The target was a DUF669 domain-containing protein from Bacillota: MSIFDGYKREEYHHLTPGDYRVVITEVQEAVSRTSGNPMLIVSVKPNGSDITIKHYIVKNQWFNRNLTELKDSFKIAEGDNEILGWIGAMGAAKLIEDDNGYMKVRRFISPQRQADLPEWQGEAPQRQQVSDFSQVDLDDDDLPF

The starting design was a 63-residue minibinder: NPSGMSRAEKLAVFFGYYLANKGKKSDDALYEEAKDFFGADFELLVEFGAMVERVQEAERARQ

The predicted pose of the binder on its target:
Amino acid sequence: MSIFDGYKREEYHHLTPGDYRVVITEVQEAVSRTSGNPMLIVSVKPNGSDITIKHYIVKNQWFNRNLTELKDSFKIAEGDNEILGWIGAMGAAKLIEDDNGYMKVRRFISPQRQADLPEWQGEAPQRQQVSDFSQVDLDDDDLPF
Amino acid sequence: NPSGMSRAEKLAVFFGYYLANKGKKSDDALYEEAKDFFGADFELLVEFGAMVERVQEAERARQ
């Protein structure tokens, strides 16, 4: 009888470069240190992974192209700029690895190209309803929530 | 493949390429090439974008 009986190498759930369904978990407005321009910081969680990947969309000459690509992928309407309401939206992204081994978003993937991707693992994400809060004009003392 | 270059060399090489091609290729095509060239280094891509913006501002100011 050996202490090593039953040992199997532990499998780590590592992402590899490729195409994944992703869910928006956070959206923040910030200012790019490099350009001084406004930017969006979009945090996404890939299917089957616990990691969070931050993606940056800077308000520069390519902003409309990059935001359109994001909105199309996550099925966000053209006029929907309520970024807290984007949380929980599902889209897809091509993931690449940087020189330090960190995963980054190369591009967001259109809905037409998402059909062949593996199904979402776990509880189905649900998009936030920001407009529901804006219809209630209460201070903190009045809120049941 | 720019894998052997420093970050400063990557910026200089691609910015020179941009200047040589900006009248010959669309801005969208050049942007896709920039994303491929800078790869996962998004800070370099943002820095490149700022350099292009300054050129465009300077060109507009001469009008």

Binder helix 2 lay against target W62, R65, N66 and R106. The following loop met target strand residues I96, D98 and K104, and helix 3 reached target T34, V58, Q61 and W62. Every structure, and every call on whether binding rose, fell or held, was computed rather than measured. Each mutant was built on and compared with the best design so far, the reference.

## Mutant 1: V52Y

V52Y improved predicted binding and was kept. In helix 3, valine and tyrosine alike only grazed target Q61. Binder L45 gained contact with target W62, but the tyrosine's own contacts did not explain the gain.

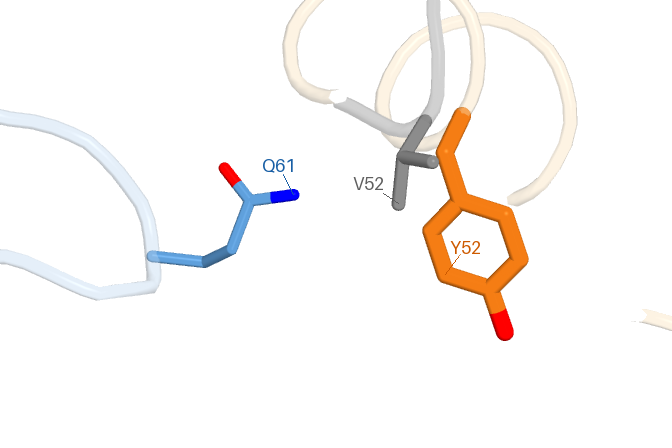
V52Y beside target Q61, with the old side chain gray, the new one orange and target residues blue. The close-ups each come from a single predicted structure, whose polar contacts are dashed; the text counts only contacts that most of the models share.

## Mutant 2: Y31E

Against the reference, Y31E was predicted to bind far more weakly. The helix 2 tyrosine had rested on target W62, R65 and N66. Glutamate kept the W62 contact and an N66 hydrogen bond and formed a salt bridge with R65, but no longer packed against R65 or N66. Backbone hydrogen bonds to target R106 and Q61 also disappeared, and these losses may have outweighed the new charge pair.

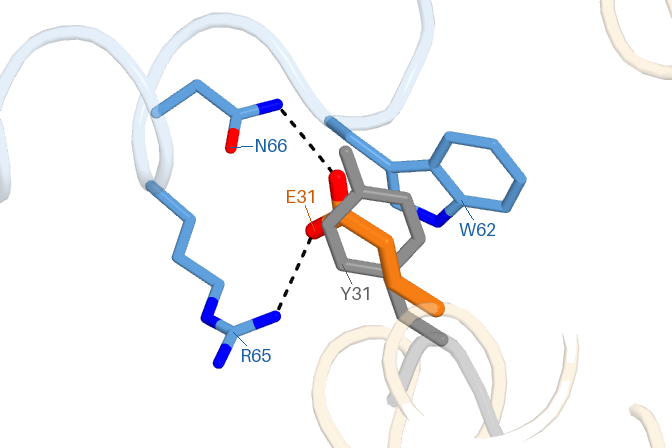
Y31E with target W62, R65 and N66.

## Mutant 3: E47H, Y52T

The E47H and Y52T substitutions reduced predicted affinity. Histidine leaned on target T34 as glutamate had, and threonine added a hydrogen bond to target Q61, while binder F42 lost target V105. That lost hydrophobic contact may have mattered, but neither change was tested alone.

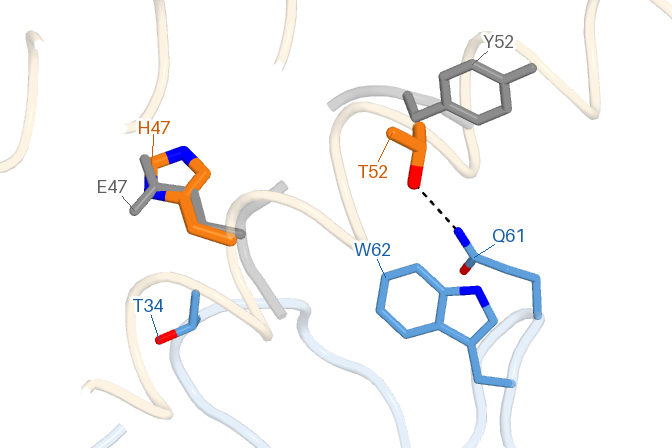
E47H and Y52T with target T34, Q61 and W62.

## Mutant 4: A40M

Introducing A40M sharply lowered predicted affinity, leaving no reliable pose. The loop alanine had sat against target I96 and D98. A longer side chain might have been hard to fit in this design, though there were no new contacts to check.

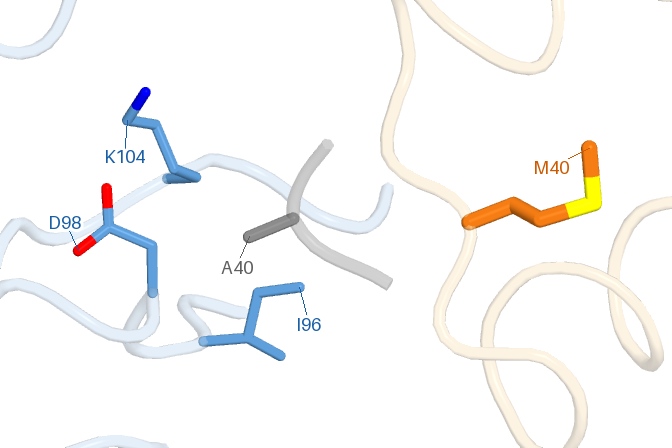
A40M laid onto the reference pose, with target I96, D98 and K104.

## Mutant 5: A40M, F42P, E53Q

A40M, F42P and E53Q left the modelled hold far looser, with no trustworthy placement. Binder F42 had covered target K104 and V105, and E53 had touched target Q61. Proline removed an aromatic ring, but A40M alone had already fared as badly, so the other changes could not be judged.

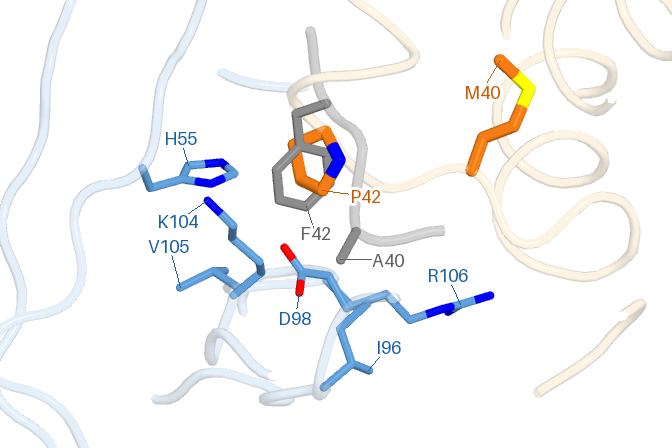
F42P and A40M with target H55, I96, D98 and K104 to R106.

## Mutant 6: E43R, F48S

E43R with F48S seemed, in the prediction, to diminish affinity greatly, and no convincing complex emerged. The pair reversed the charge of a residue hydrogen-bonded to target T34 and removed a ring lying on target W62. Either loss could have been responsible.

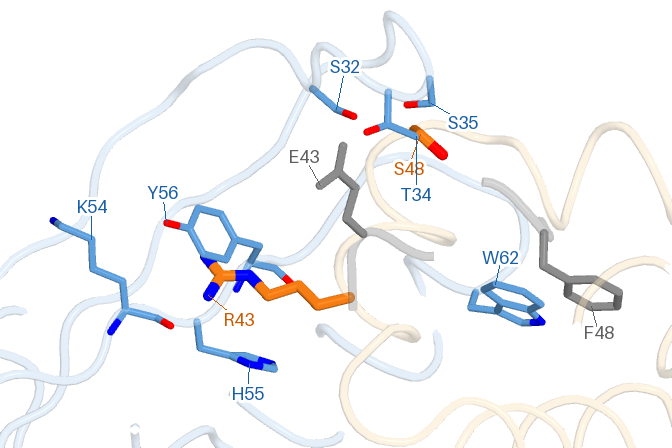
E43R and F48S laid onto the reference pose, near target T34, S35 and W62.

## Mutant 7: Y31E, E32D, G49A

Y31E, E32D and G49A improved predicted binding, and all three were kept. E31 made the same contacts as in mutant 2. The shorter D32 retained a salt bridge to target R65 and a backbone hydrogen bond to target R106, but gave up the R106 salt bridge. Position 49 traded a backbone hydrogen bond to target Q61 for packing against N60 and W62.

Binder Y18 and A34 also met target W62, and binder K35 no longer sat near the like-charged R65. Better enclosure of the tryptophan plausibly helped. Y31E evidently depended on its companions, although their separate shares were unknown.

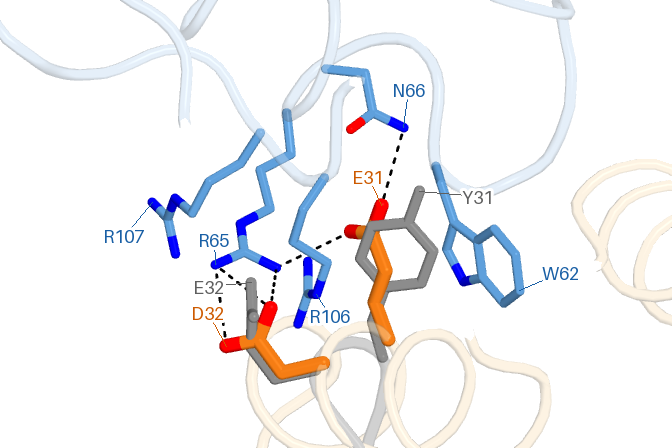
Y31E and E32D with target W62, R65, N66, R106 and R107.

## Mutant 8: A40V, L45R

Compared with the reference, A40V with L45R was computed to be far weaker and had no dependable pose. Valine added branching beside target I96 and D98, while arginine replaced a leucine on target W62. Putting a positive charge on that hydrophobic patch may have been costly, but the changes were not separated.

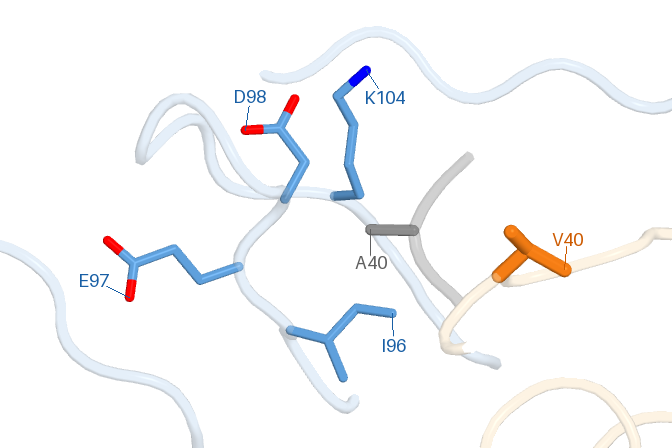
A40V laid onto the reference pose, with target I96, E97, D98 and K104.

## Mutant 9: D28E, D32E, A34I

The D28E, D32E and A34I substitutions greatly reduced predicted affinity, and the binder could not be placed reliably. Both aspartates had formed salt bridges with target R65, and A34 had touched target W62. All three helix 2 side chains grew without changing charge, suggesting a problem of fit.

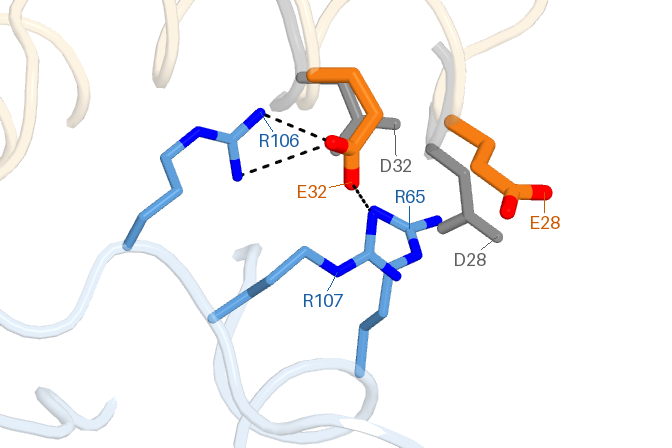
D32E and D28E with target R65, R106 and R107.

## Mutant 10: L45M, E47S, A50L

Introducing L45M, E47S and A50L lowered predicted affinity steeply, with no credible pose. The original helix 3 residues had contacted target W62, T34 and S35, respectively. Leucine might have crowded the loop at S35, but no single cause could be established.

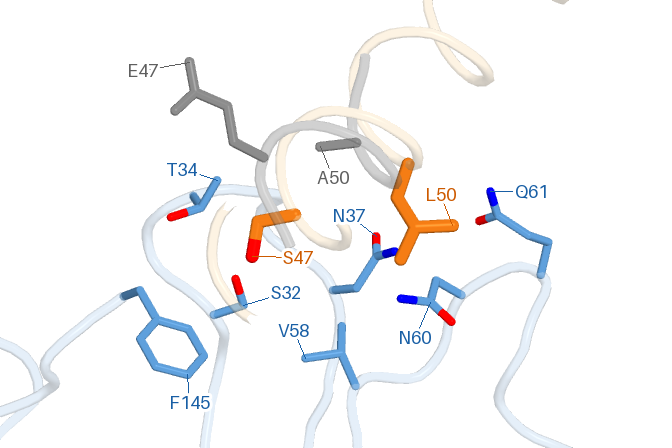
E47S and A50L laid onto the reference pose, near target S32, T34, N37, V58 and N60.

## Mutant 11: A40M

A40M, now on the mutant 7 reference, left the predicted hold far looser. Alanine had still rested on target I96 and D98, and methionine again gave no reliable complex to inspect.

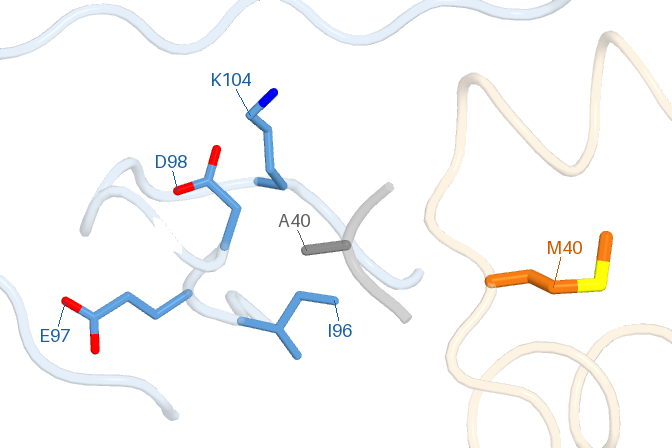
A40M laid onto the reference pose, with target I96, E97, D98 and K104.

## Mutant 12: V46E, E53Q

V46E with E53Q seemed to enhance modelled affinity, and both were kept. Glutamate preserved valine's packing against target T34 and V58 and added hydrogen bonds to target S32 and S35, whose hydroxyls suit a carboxylate. Q53 kept the hydrogen bond to target N37 but lost contact with N60. The serine bonds were the likeliest benefit, though V46E was never tested alone.

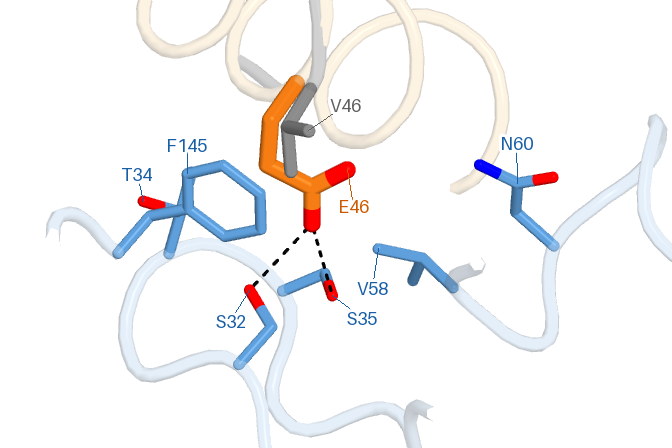
V46E with target S32, T34, S35, V58 and N60.

## Mutant 13: Y52V

Y52V left predicted binding about unchanged, so tyrosine stayed. Tyrosine had only brushed target Q61, whereas valine reached target W62, and binder A34 lost its W62 contact. The advantage seen in mutant 1 apparently depended on the surrounding sequence.

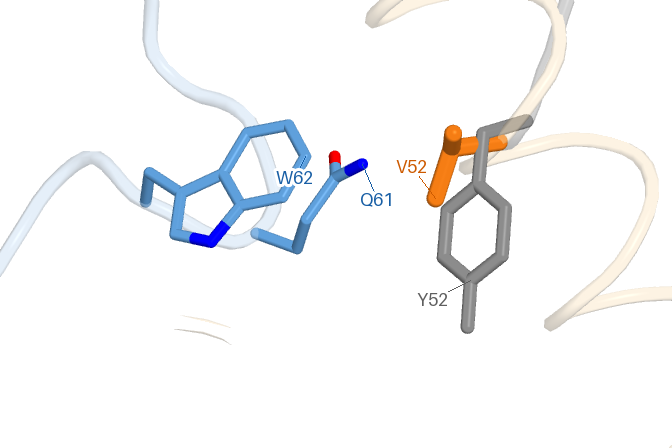
Y52V with target Q61 and W62.

## Mutant 14: G39L, F42P

Against the reference, G39L with F42P was predicted to be weaker. Where glycine had skimmed target I96, leucine contacted I96, D98 and K104 and made a backbone hydrogen bond to K104. Proline, however, barely reached K104, whereas phenylalanine had covered target I96, K104 and V105. Binder Q53 also lost its bond to target N37. The new loop contacts probably could not repay these losses.

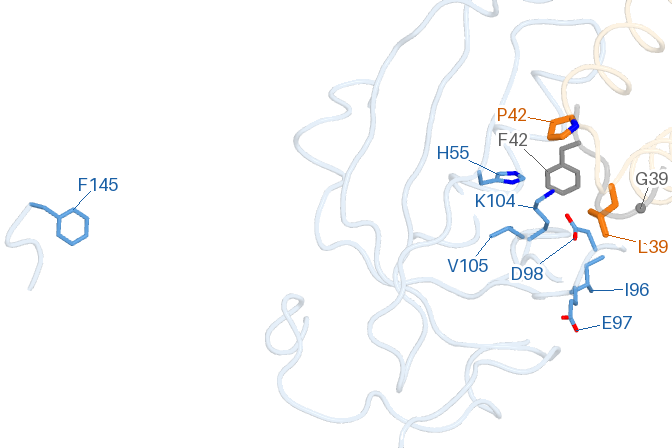
G39L and F42P with target I96, D98, K104 and V105.

## Mutant 15: A40M

On the mutant 12 reference, the A40M substitution was roughly neutral for predicted affinity and was not kept. Methionine retained target I96, left D98, and reached K104 and R106, with a backbone hydrogen bond to K104. Binder F42 exchanged target I96 and V105 for H55. Methionine could therefore fit, perhaps because contacts elsewhere now steadied the complex, but it brought no net gain.

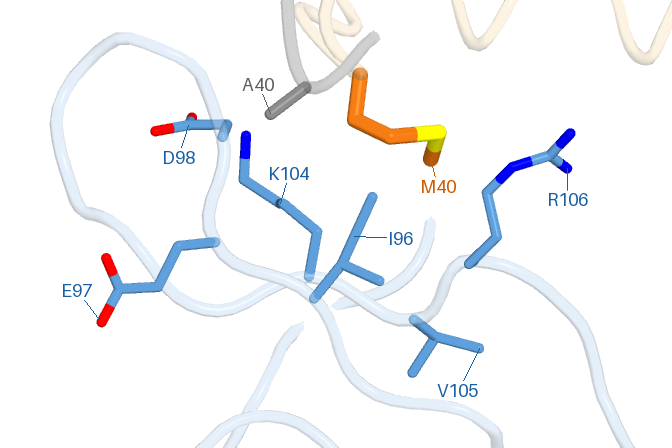
A40M with target I96, D98, K104, V105 and R106.

## Mutant 16: F48Y

Introducing F48Y lowered predicted affinity substantially. The ring still lay on target W62, but the pose shifted, and binder A34, A40 and F42 lost contact with target W62, D98 and I96, respectively. The added hydroxyl was probably hard to accommodate, and new contacts elsewhere did not compensate.

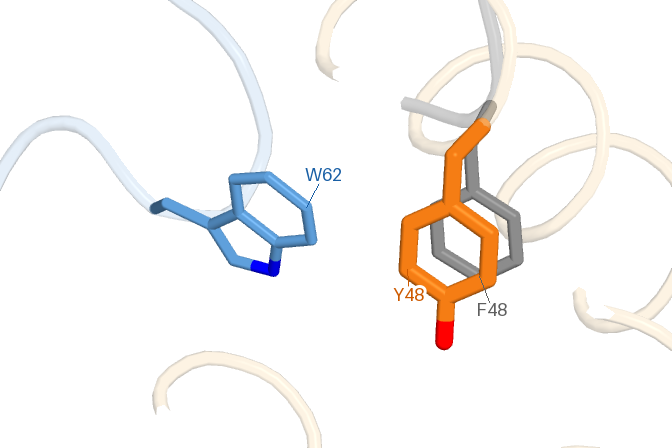
F48Y with target W62.

## The final design

The best design was mutant 12: NPSGMSRAEKLAVFFGYYLANKGKKSDDALEDEAKDFFGADFELLEEFAAMYQRVQEAERARQ

It carried Y31E, E32D, V46E, G49A, V52Y and E53Q, had a confidently modelled interface, and was predicted to bind far better than the start.

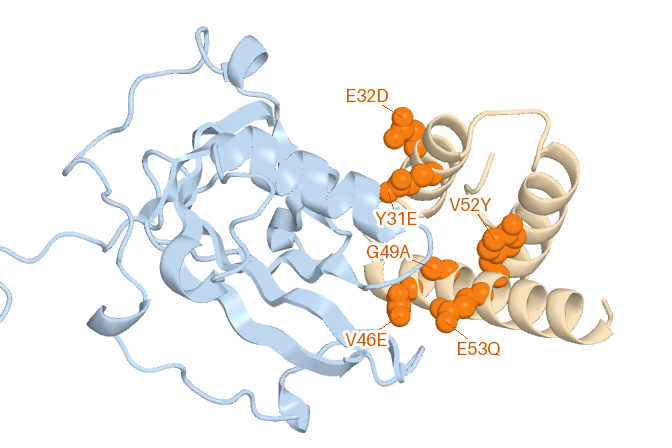
The final complex, with the target pale blue, the binder pale orange and changed side chains as orange spheres.

The predictions favored surrounding target W62 with nonpolar binder residues (A34, L45, F48 and A49), with Y18 supplying a hydrogen bond. They favored acids at binder positions 28, 31, 32 and 36 facing target R65 and R106, although E31 paid off only alongside E32D and G49A. Binder F42 suited the target's I96, K104 and V105 strand surface, while E46 and Q53 offered hydrogen-bonding partners to target S32, S35 and N37.

The predictions argued against tyrosine at binder position 48 and against enlarging A40, which was neutral at best. Proline at 42, arginine at 45, serine at 48 and bulkier residues at 34 or 50 were also disfavored, though only as parts of combined changes.